Engineer: The starting design is an 85-residue minibinder against a ParB-like nuclease from Pseudomonadota.

Target: MSTPPLISSQRYLNRDVIAKKVAKFKVFVVRTIDLEMRGKLYRIILDGHHNLAAARLIGAEPTWKGPPPKLERLMKGMTTERFAAFMINNLTDSDWYFHDTGQVVEELLAPQL

Starting design: SKLTLEQLIQQAADFLDVHKDYMFTPAEVANVLKSLVKKLKKGASAQTIINDIEEFKKNNKLSKFSIKDLDIVIDLTKKYIKDHQ

Here is the predicted structure of the unmutated complex.
Amino acid sequence: MSTPPLISSQRYLNRDVIAKKVAKFKVFVVRTIDLEMRGKLYRIILDGHHNLAAARLIGAEPTWKGPPPKLERLMKGMTTERFAAFMINNLTDSDWYFHDTGQVVEELLAPQL
Amino acid sequence: SKLTLEQLIQQAADFLDVHKDYMFTPAEVANVLKSLVKKLKKGASAQTIINDIEEFKKNNKLSKFSIKDLDIVIDLTKKYIKDHQ
């Protein structure tokens, strides 16, 4: 079993932001969480969407990190099931997309109450 | 495991507040949810919450995703009413 599919709430990225990061940085932090949603494990980009794109453009490996402390504290205050439901619903004003293809993750479109 | 409606909406508001720093979420939905929590603390009914969200949607030009988010909160609130009656 390989790594879980990488998914993103940002289908399209700002090319100018990516170019600036490539020009100015050598370390590209990307924060993810592995979360089971509707019976399937996903790797979700929490932060660093443009950092990942910048790293891949120059052939660098990103520095992978887990959830930021603020999100970790939030997760401790709710069940994993409730957290997953919020993530499925994507109360972030976006659908979920497979990072590598840009295609919508169809099985996560329907709301989870 | 049994959340009050206030706790459920507070968790949603907290989720949006944290995620706007990381996942690019508009603040308008989070702010609406925070105001609803305040009304619930003052004794507002679950039906009042639904009515307030519908009024906000009517009076504001919202993106399709903001509408989706608010409709999910309406549906959670309706489920709460059903589960507690």

How does it sit?

Analyst: None of these binders has been made or assayed, so structures and outcomes alike are predictions. Binder helix 1 lies across a hydrophobic patch formed by target L71, L74, M78, F83, F86 and M87. The following loop reaches target L46, T92 and W96, while helix 4 meets target N89, L91, D93 and their neighbours.

Engineer: Binder F15 rests against target L74, F83, F86, M87 and L91, while F24, in the binder's loop, grazes target Q10 and T92. Give me a call on F15L with F24G: keep, cut, or indifferent?

Analyst: Keep; predicted binding improves greatly, and this variant becomes the parent, the design we build on. L15 retains target L74 and F86, and G24 brushes target T92 and D93. Leucine may fit the patch more easily, or glycine may relax the loop, but their effects cannot be separated.

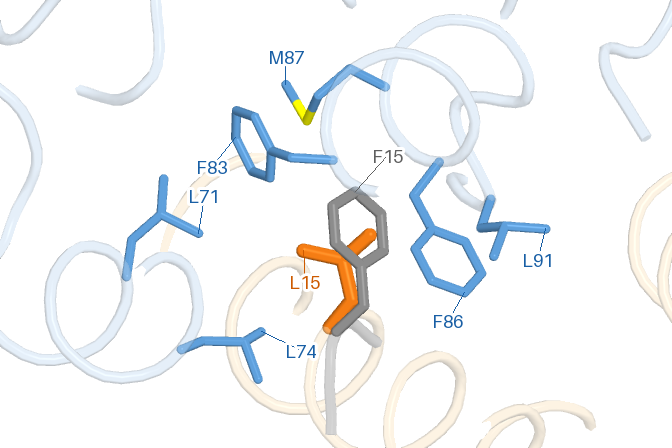
F15L, with the old side chain gray, the new one orange, and target residues including L74, F83 and F86 blue. Each close-up shows one of several predicted models, with close polar atoms joined by dashes; the description keeps to bonds found in a majority of the models.

Engineer: In helix 1, Q11 hydrogen-bonds to the backbone of target G77 and touches target M78 and F86, while V18 meets target K70 and L71. Does Q11I with V18D improve binding?

Analyst: No, predicted binding is much worse, and no reliable pose emerges. Isoleucine cannot make that hydrogen bond, and aspartate brings charge to a hydrophobic contact, so either could be responsible.

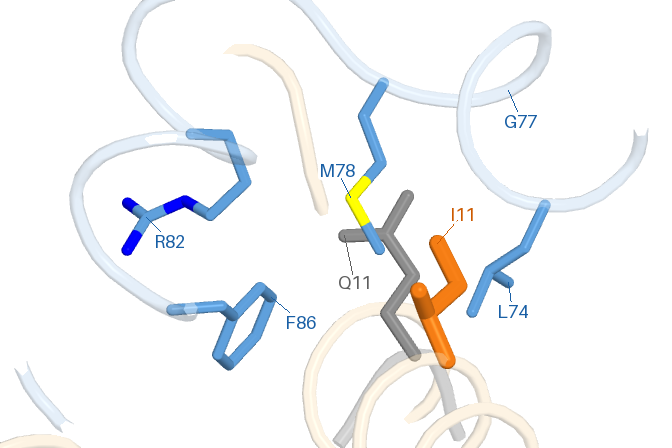
Q11I, overlaid on the parent's pose, near target G77, M78 and F86.

Engineer: F65, in helix 4, lies against target D93, S94 and D95. Estimate whether F65A improves, impairs, or maintains binding.

Analyst: It likely impairs it severely. A65 only grazes target T92, and the binder shifts, with L15 leaving target L74. A methyl group probably cannot replace the ring's broad contact with this target loop.

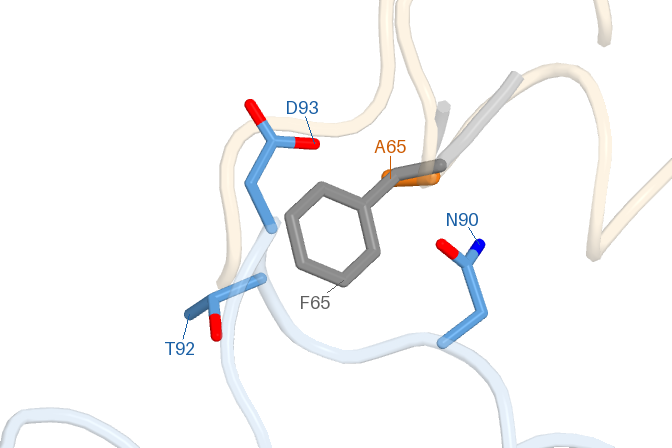
F65A near target N90, T92 and D93, with the parent overlaid on the new pose.

Engineer: Y22, ending helix 1, touches target D47 and P68, and binder loop residue T25 hydrogen-bonds to the backbone of target L91. Sort Y22V with T25R: stronger binder, weaker binder, or no change?

Analyst: A weaker binder, by prediction. V22 keeps both neighbours, but R25 loses the hydrogen bond, and binder M23 leaves target W96. A loosened loop could explain it, though the smaller valine may contribute.

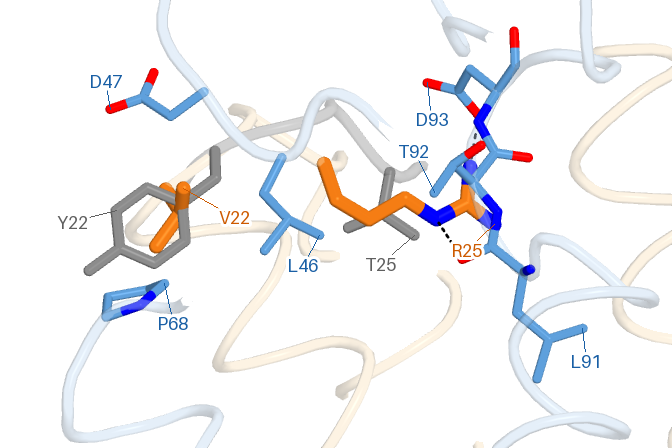
Y22V and T25R beside target D47, P68, L91 and T92.

Engineer: In helix 4, D69 touches target L91 and K79 touches target L113. Does D69Q with K79V retain, exceed, or fall short of the parent's binding?

Analyst: It is predicted to fall far short. Q69 gains hydrogen bonds to the backbone of target N89 and N90, but V79 scarcely reaches target L113, and binder P26 and I72 lose packing. The new bonds apparently do not repay those losses.

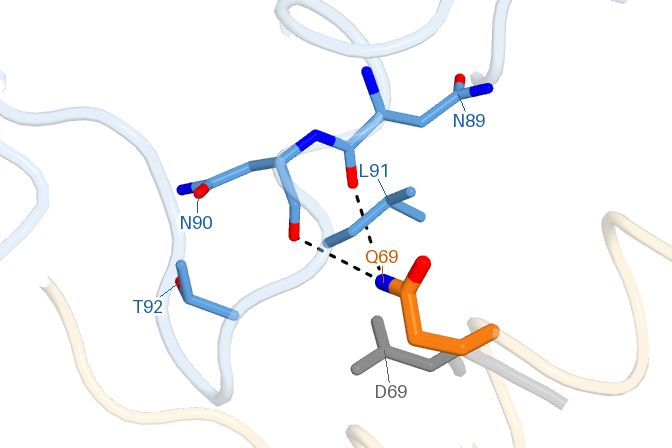
D69Q beside target N89, N90 and L91.

Engineer: D14, in helix 1, leans on target L74. Keep, cut, or indifferent on D14E?

Analyst: Cut; computed binding worsens sharply. E14 has the same charge and still touches target L74, so the contacts do not explain the drop.

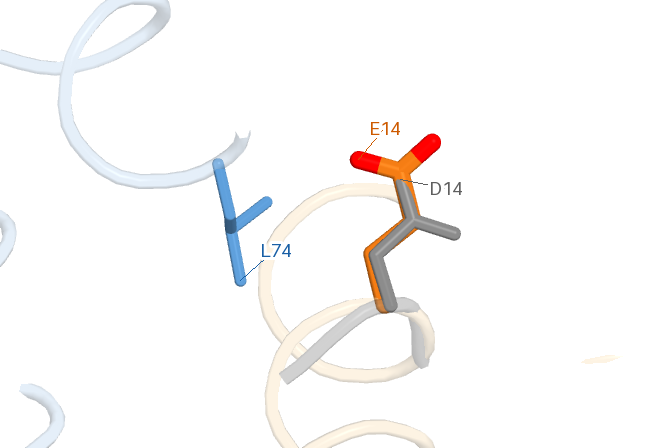
D14E beside target L74.

Engineer: H19, in helix 1, sits against target M87 and T92, and binder D69 against target L91. Does H19I with D69H improve binding?

Analyst: No, it makes predicted binding worse. I19 trades its partners for target L91, which H69 also touches and hydrogen-bonds through the backbone. Binder P26 loses target T92 and D93. Isoleucine's branching near the backbone may fit poorly, or the ring at 69 may disturb nearby packing.

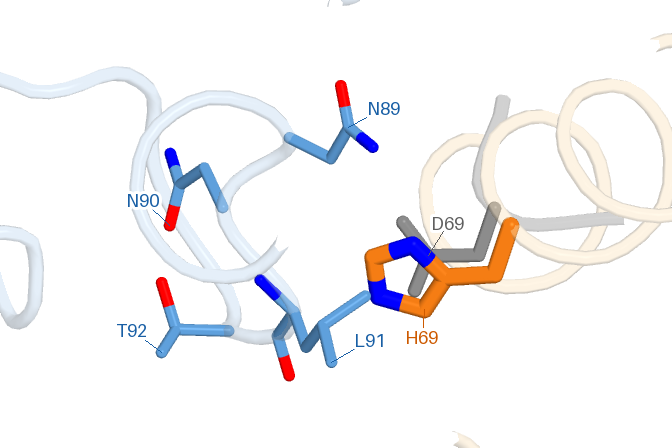
D69H near target N90, L91 and T92.

Engineer: The binder's G24 only brushes target T92 and D93. Would you estimate that G24K improves, impairs, or maintains binding?

Analyst: It likely impairs it. K24 settles against target T92 and the pose moves, exchanging several helix 1 contacts. That exchange offers no clear cause, but the loop may need glycine's backbone freedom.

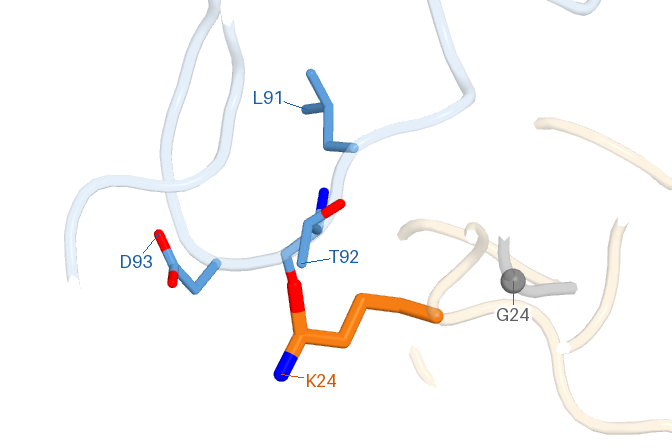
G24K near target L91, T92 and D93, with the parent overlaid on the new pose.

Engineer: Back to binder D14, which touches target L74. Which bin for D14I: stronger, weaker, or no change?

Analyst: Weaker, as modelled. I14 still meets target L74, and binder L3 gains target R82. A hydrophobic side chain would seem to suit a leucine neighbour, so the contacts leave this unexplained.

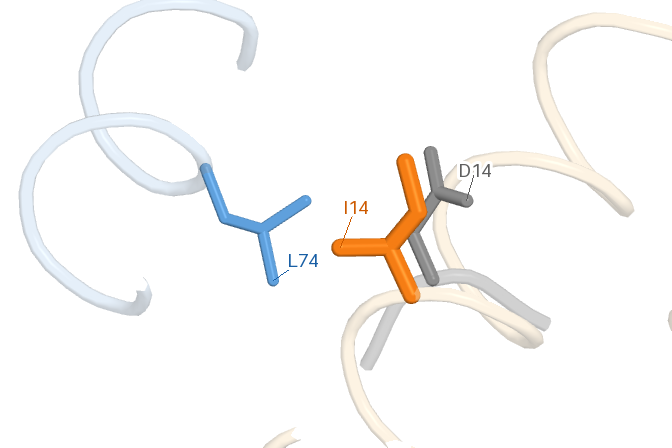
D14I next to target L74.

Engineer: L8, in helix 1, rests on target R82, and binder F65 covers target D93 through D95. Determine whether L8Y with F65N retains, exceeds, or falls short of the parent's binding.

Analyst: It falls short in the prediction. Y8 moves to target F86, while N65 touches target D93 and hydrogen-bonds to its backbone. Binder L15 loses target L74, and M23 loses target L46. Removing the ring at 65 plausibly hurts again, though the tyrosine's share is unknown.

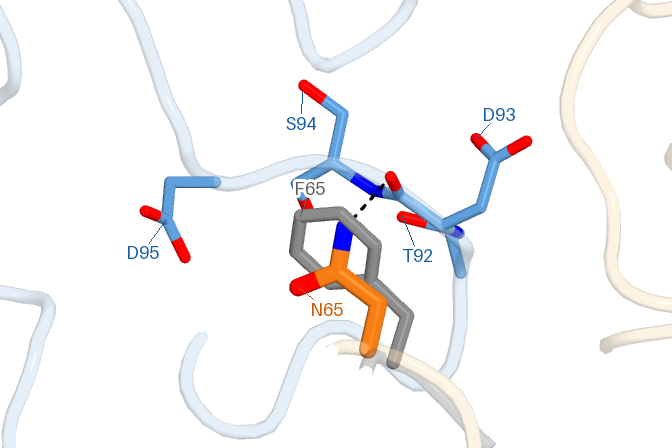
F65N beside target D93, S94 and D95.

Engineer: With binder G24 skimming target T92 and D93, and F65 covering target D93 through D95, what is your call on G24K with F65S?

Analyst: Cut; expected binding worsens. The pose shifts, K24 finds no lasting partner, and S65 hydrogen-bonds to target D93 through its own backbone. Both positions have suffered from single replacements, so both may contribute.

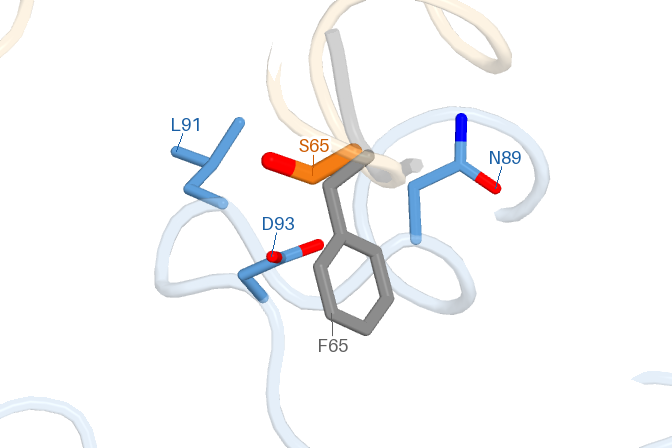
F65S near target N89, L91 and D93, with the parent overlaid on the new pose.

Engineer: Binder Q11 bonds to the backbone of target G77 and touches target M78 and F86. L16, also in helix 1, meets target L91. Does Q11Y with L16Y improve binding?

Analyst: No, modelled binding is far worse, and the binder cannot be placed with confidence. Two bulky rings may crowd this helix face, and the glutamine's hydrogen bond is presumably lost.

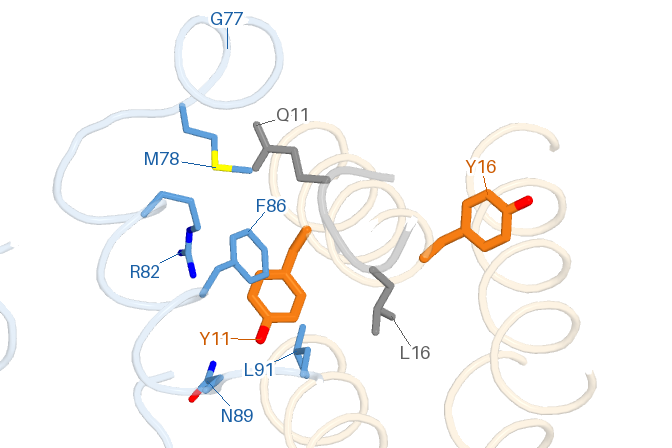
Q11Y and L16Y, overlaid on the parent's pose, near target G77, F86 and L91.

Engineer: M23, in the binder's loop, nestles among target L46, T92 and W96, and binder D69 touches target L91. Estimate the effect of M23I with D69L.

Analyst: It likely impairs binding greatly, leaving no trustworthy pose. Isoleucine may lack methionine's flexible reach, and leucine may sit poorly by the target loop's polar groups. Neither explanation is isolated.

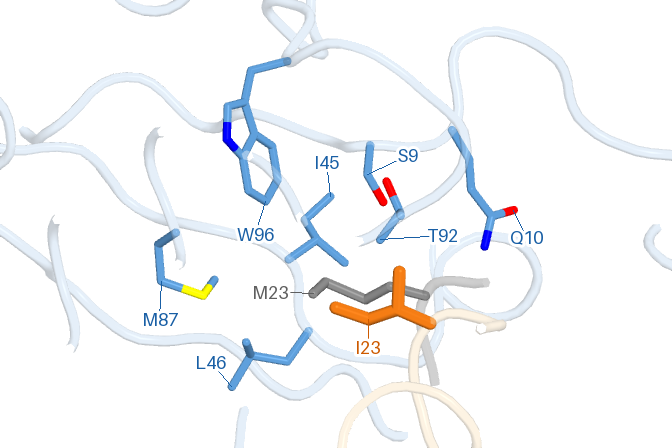
M23I among target L46, T92 and W96.

Engineer: Binder H19 touches target M87 and T92. Sort H19L: stronger binder, weaker binder, or no change?

Analyst: A much stronger binder by prediction, and the new parent. L19 lies against target M87 and N90. The pose shifts, with binder L15 gaining target M78 and F83, and binder L16 moving from target L91 to F86. Leucine probably suits the methionine better than polar histidine does. The earlier isoleucine differs in shape and comes paired with D69H, so the results are compatible.

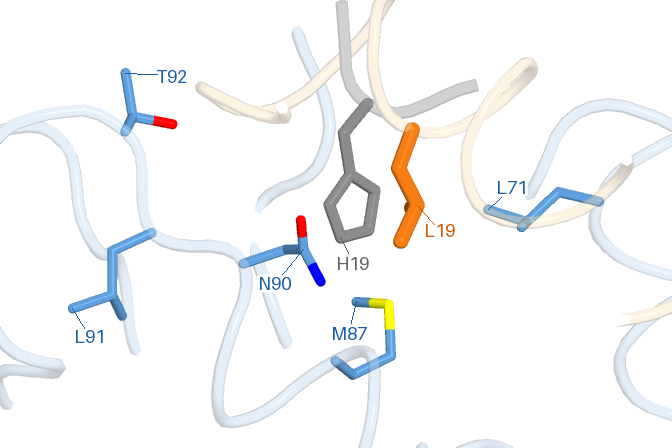
H19L beside target M87, N90 and T92.

Engineer: Binder L19 now rests on target M87 and N90. Does L19A retain, exceed, or fall short of this parent's binding?

Analyst: Its computed binding falls far short. A19 makes no stable contact, and binder L15 loses target L74. Alanine appears too short to reach the surface leucine covers.

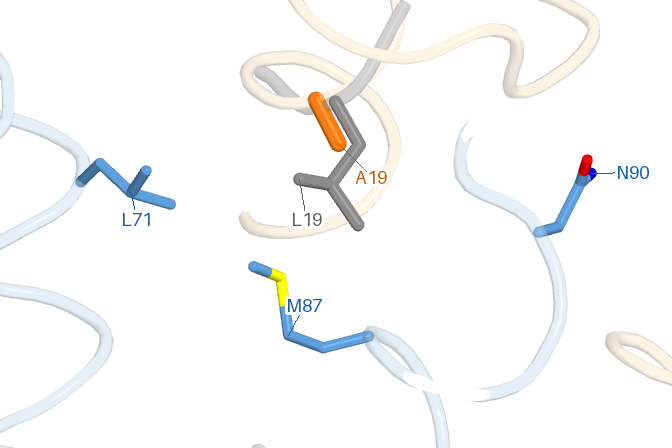
L19A near target L71, M87 and N90.

Engineer: In this parent, G24 shares a backbone-to-backbone hydrogen bond with target L91, and D69 hydrogen-bonds to target N89 and N90. Keep, cut, or indifferent on G24K with D69N?

Analyst: Cut; predicted binding worsens. K24 has no consistent partner, and N69 only skims target F86 and N89. Aspartate may accept bonds from those asparagines better than a neutral amide does, but the lysine could also account for the loss.

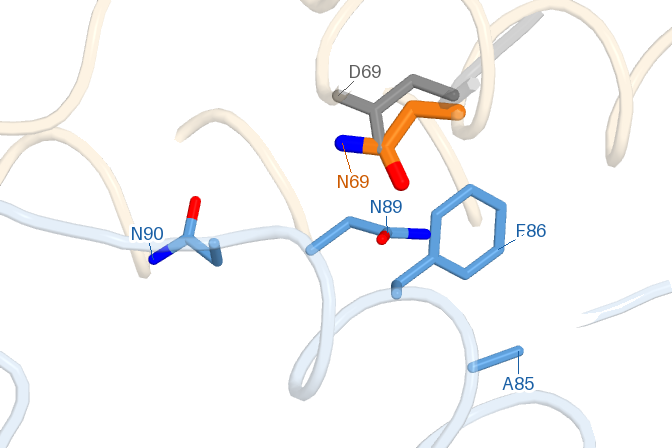
D69N near target F86, N89 and N90.

Engineer: In helix 4, D69 bonds to target N89 and N90, and L76 leans on target R82. Does D69H with L76R improve binding?

Analyst: No, expected binding is much worse. H69 hydrogen-bonds to the backbone of target N90 and T92, while R76 touches target L113 and brings positive charge near target R82. The binder shifts, and L19 loses both partners. Charge repulsion and that lost packing are plausible causes.

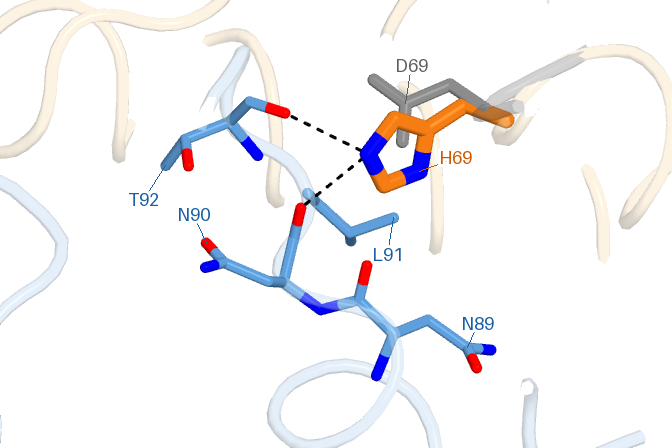
D69H near target N89, N90 and T92, with the parent overlaid on the new pose.

Engineer: Which design comes out best overall?

Analyst: The one carrying F15L, H19L and F24G. It is predicted to bind far better than the start, with a confidently modelled interface.

Final design: SKLTLEQLIQQAADLLDVLKDYMGTPAEVANVLKSLVKKLKKGASAQTIINDIEEFKKNNKLSKFSIKDLDIVIDLTKKYIKDHQ

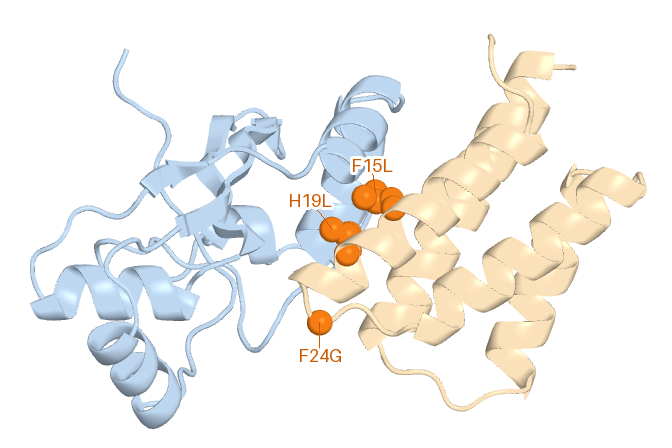
The final complex, with the target pale blue, the binder pale orange, and the side chains changed by F15L, H19L and F24G as orange spheres.

Engineer: What does this target want from a binder?

Analyst: The predictions favor medium-sized aliphatic side chains along helix 1. Binder L15 covers target L74, M78, F83 and F86, L16 meets target F86, and V18 meets target K70, L71 and L74. Leucine at binder position 19, against target M87 and N90, has the clearest support, since single replacements put it well above histidine and alanine. At the patch's edge, binder Q11 supplies a hydrogen bond to target G77, and aspartate is preferred at binder position 14 for unclear reasons.

Around the target's N89 to L91 stretch, they favor a flexible binder G24, an aromatic F65, and short hydrogen-bonding side chains at T25 and D69. Binder Y22 and M23 add packing on target L46 and W96, respectively. The evidence for binder positions 11, 15, 16, 18, 22, 23, 25 and 69 comes only from paired replacements, so it is less certain.

They disfavor alanine at binder positions 19 and 65, lysine at 24, and glutamate or isoleucine at 14. More tentatively, they argue against bulky rings at 11 and 16, charge at 18, and a positive side chain facing target R82.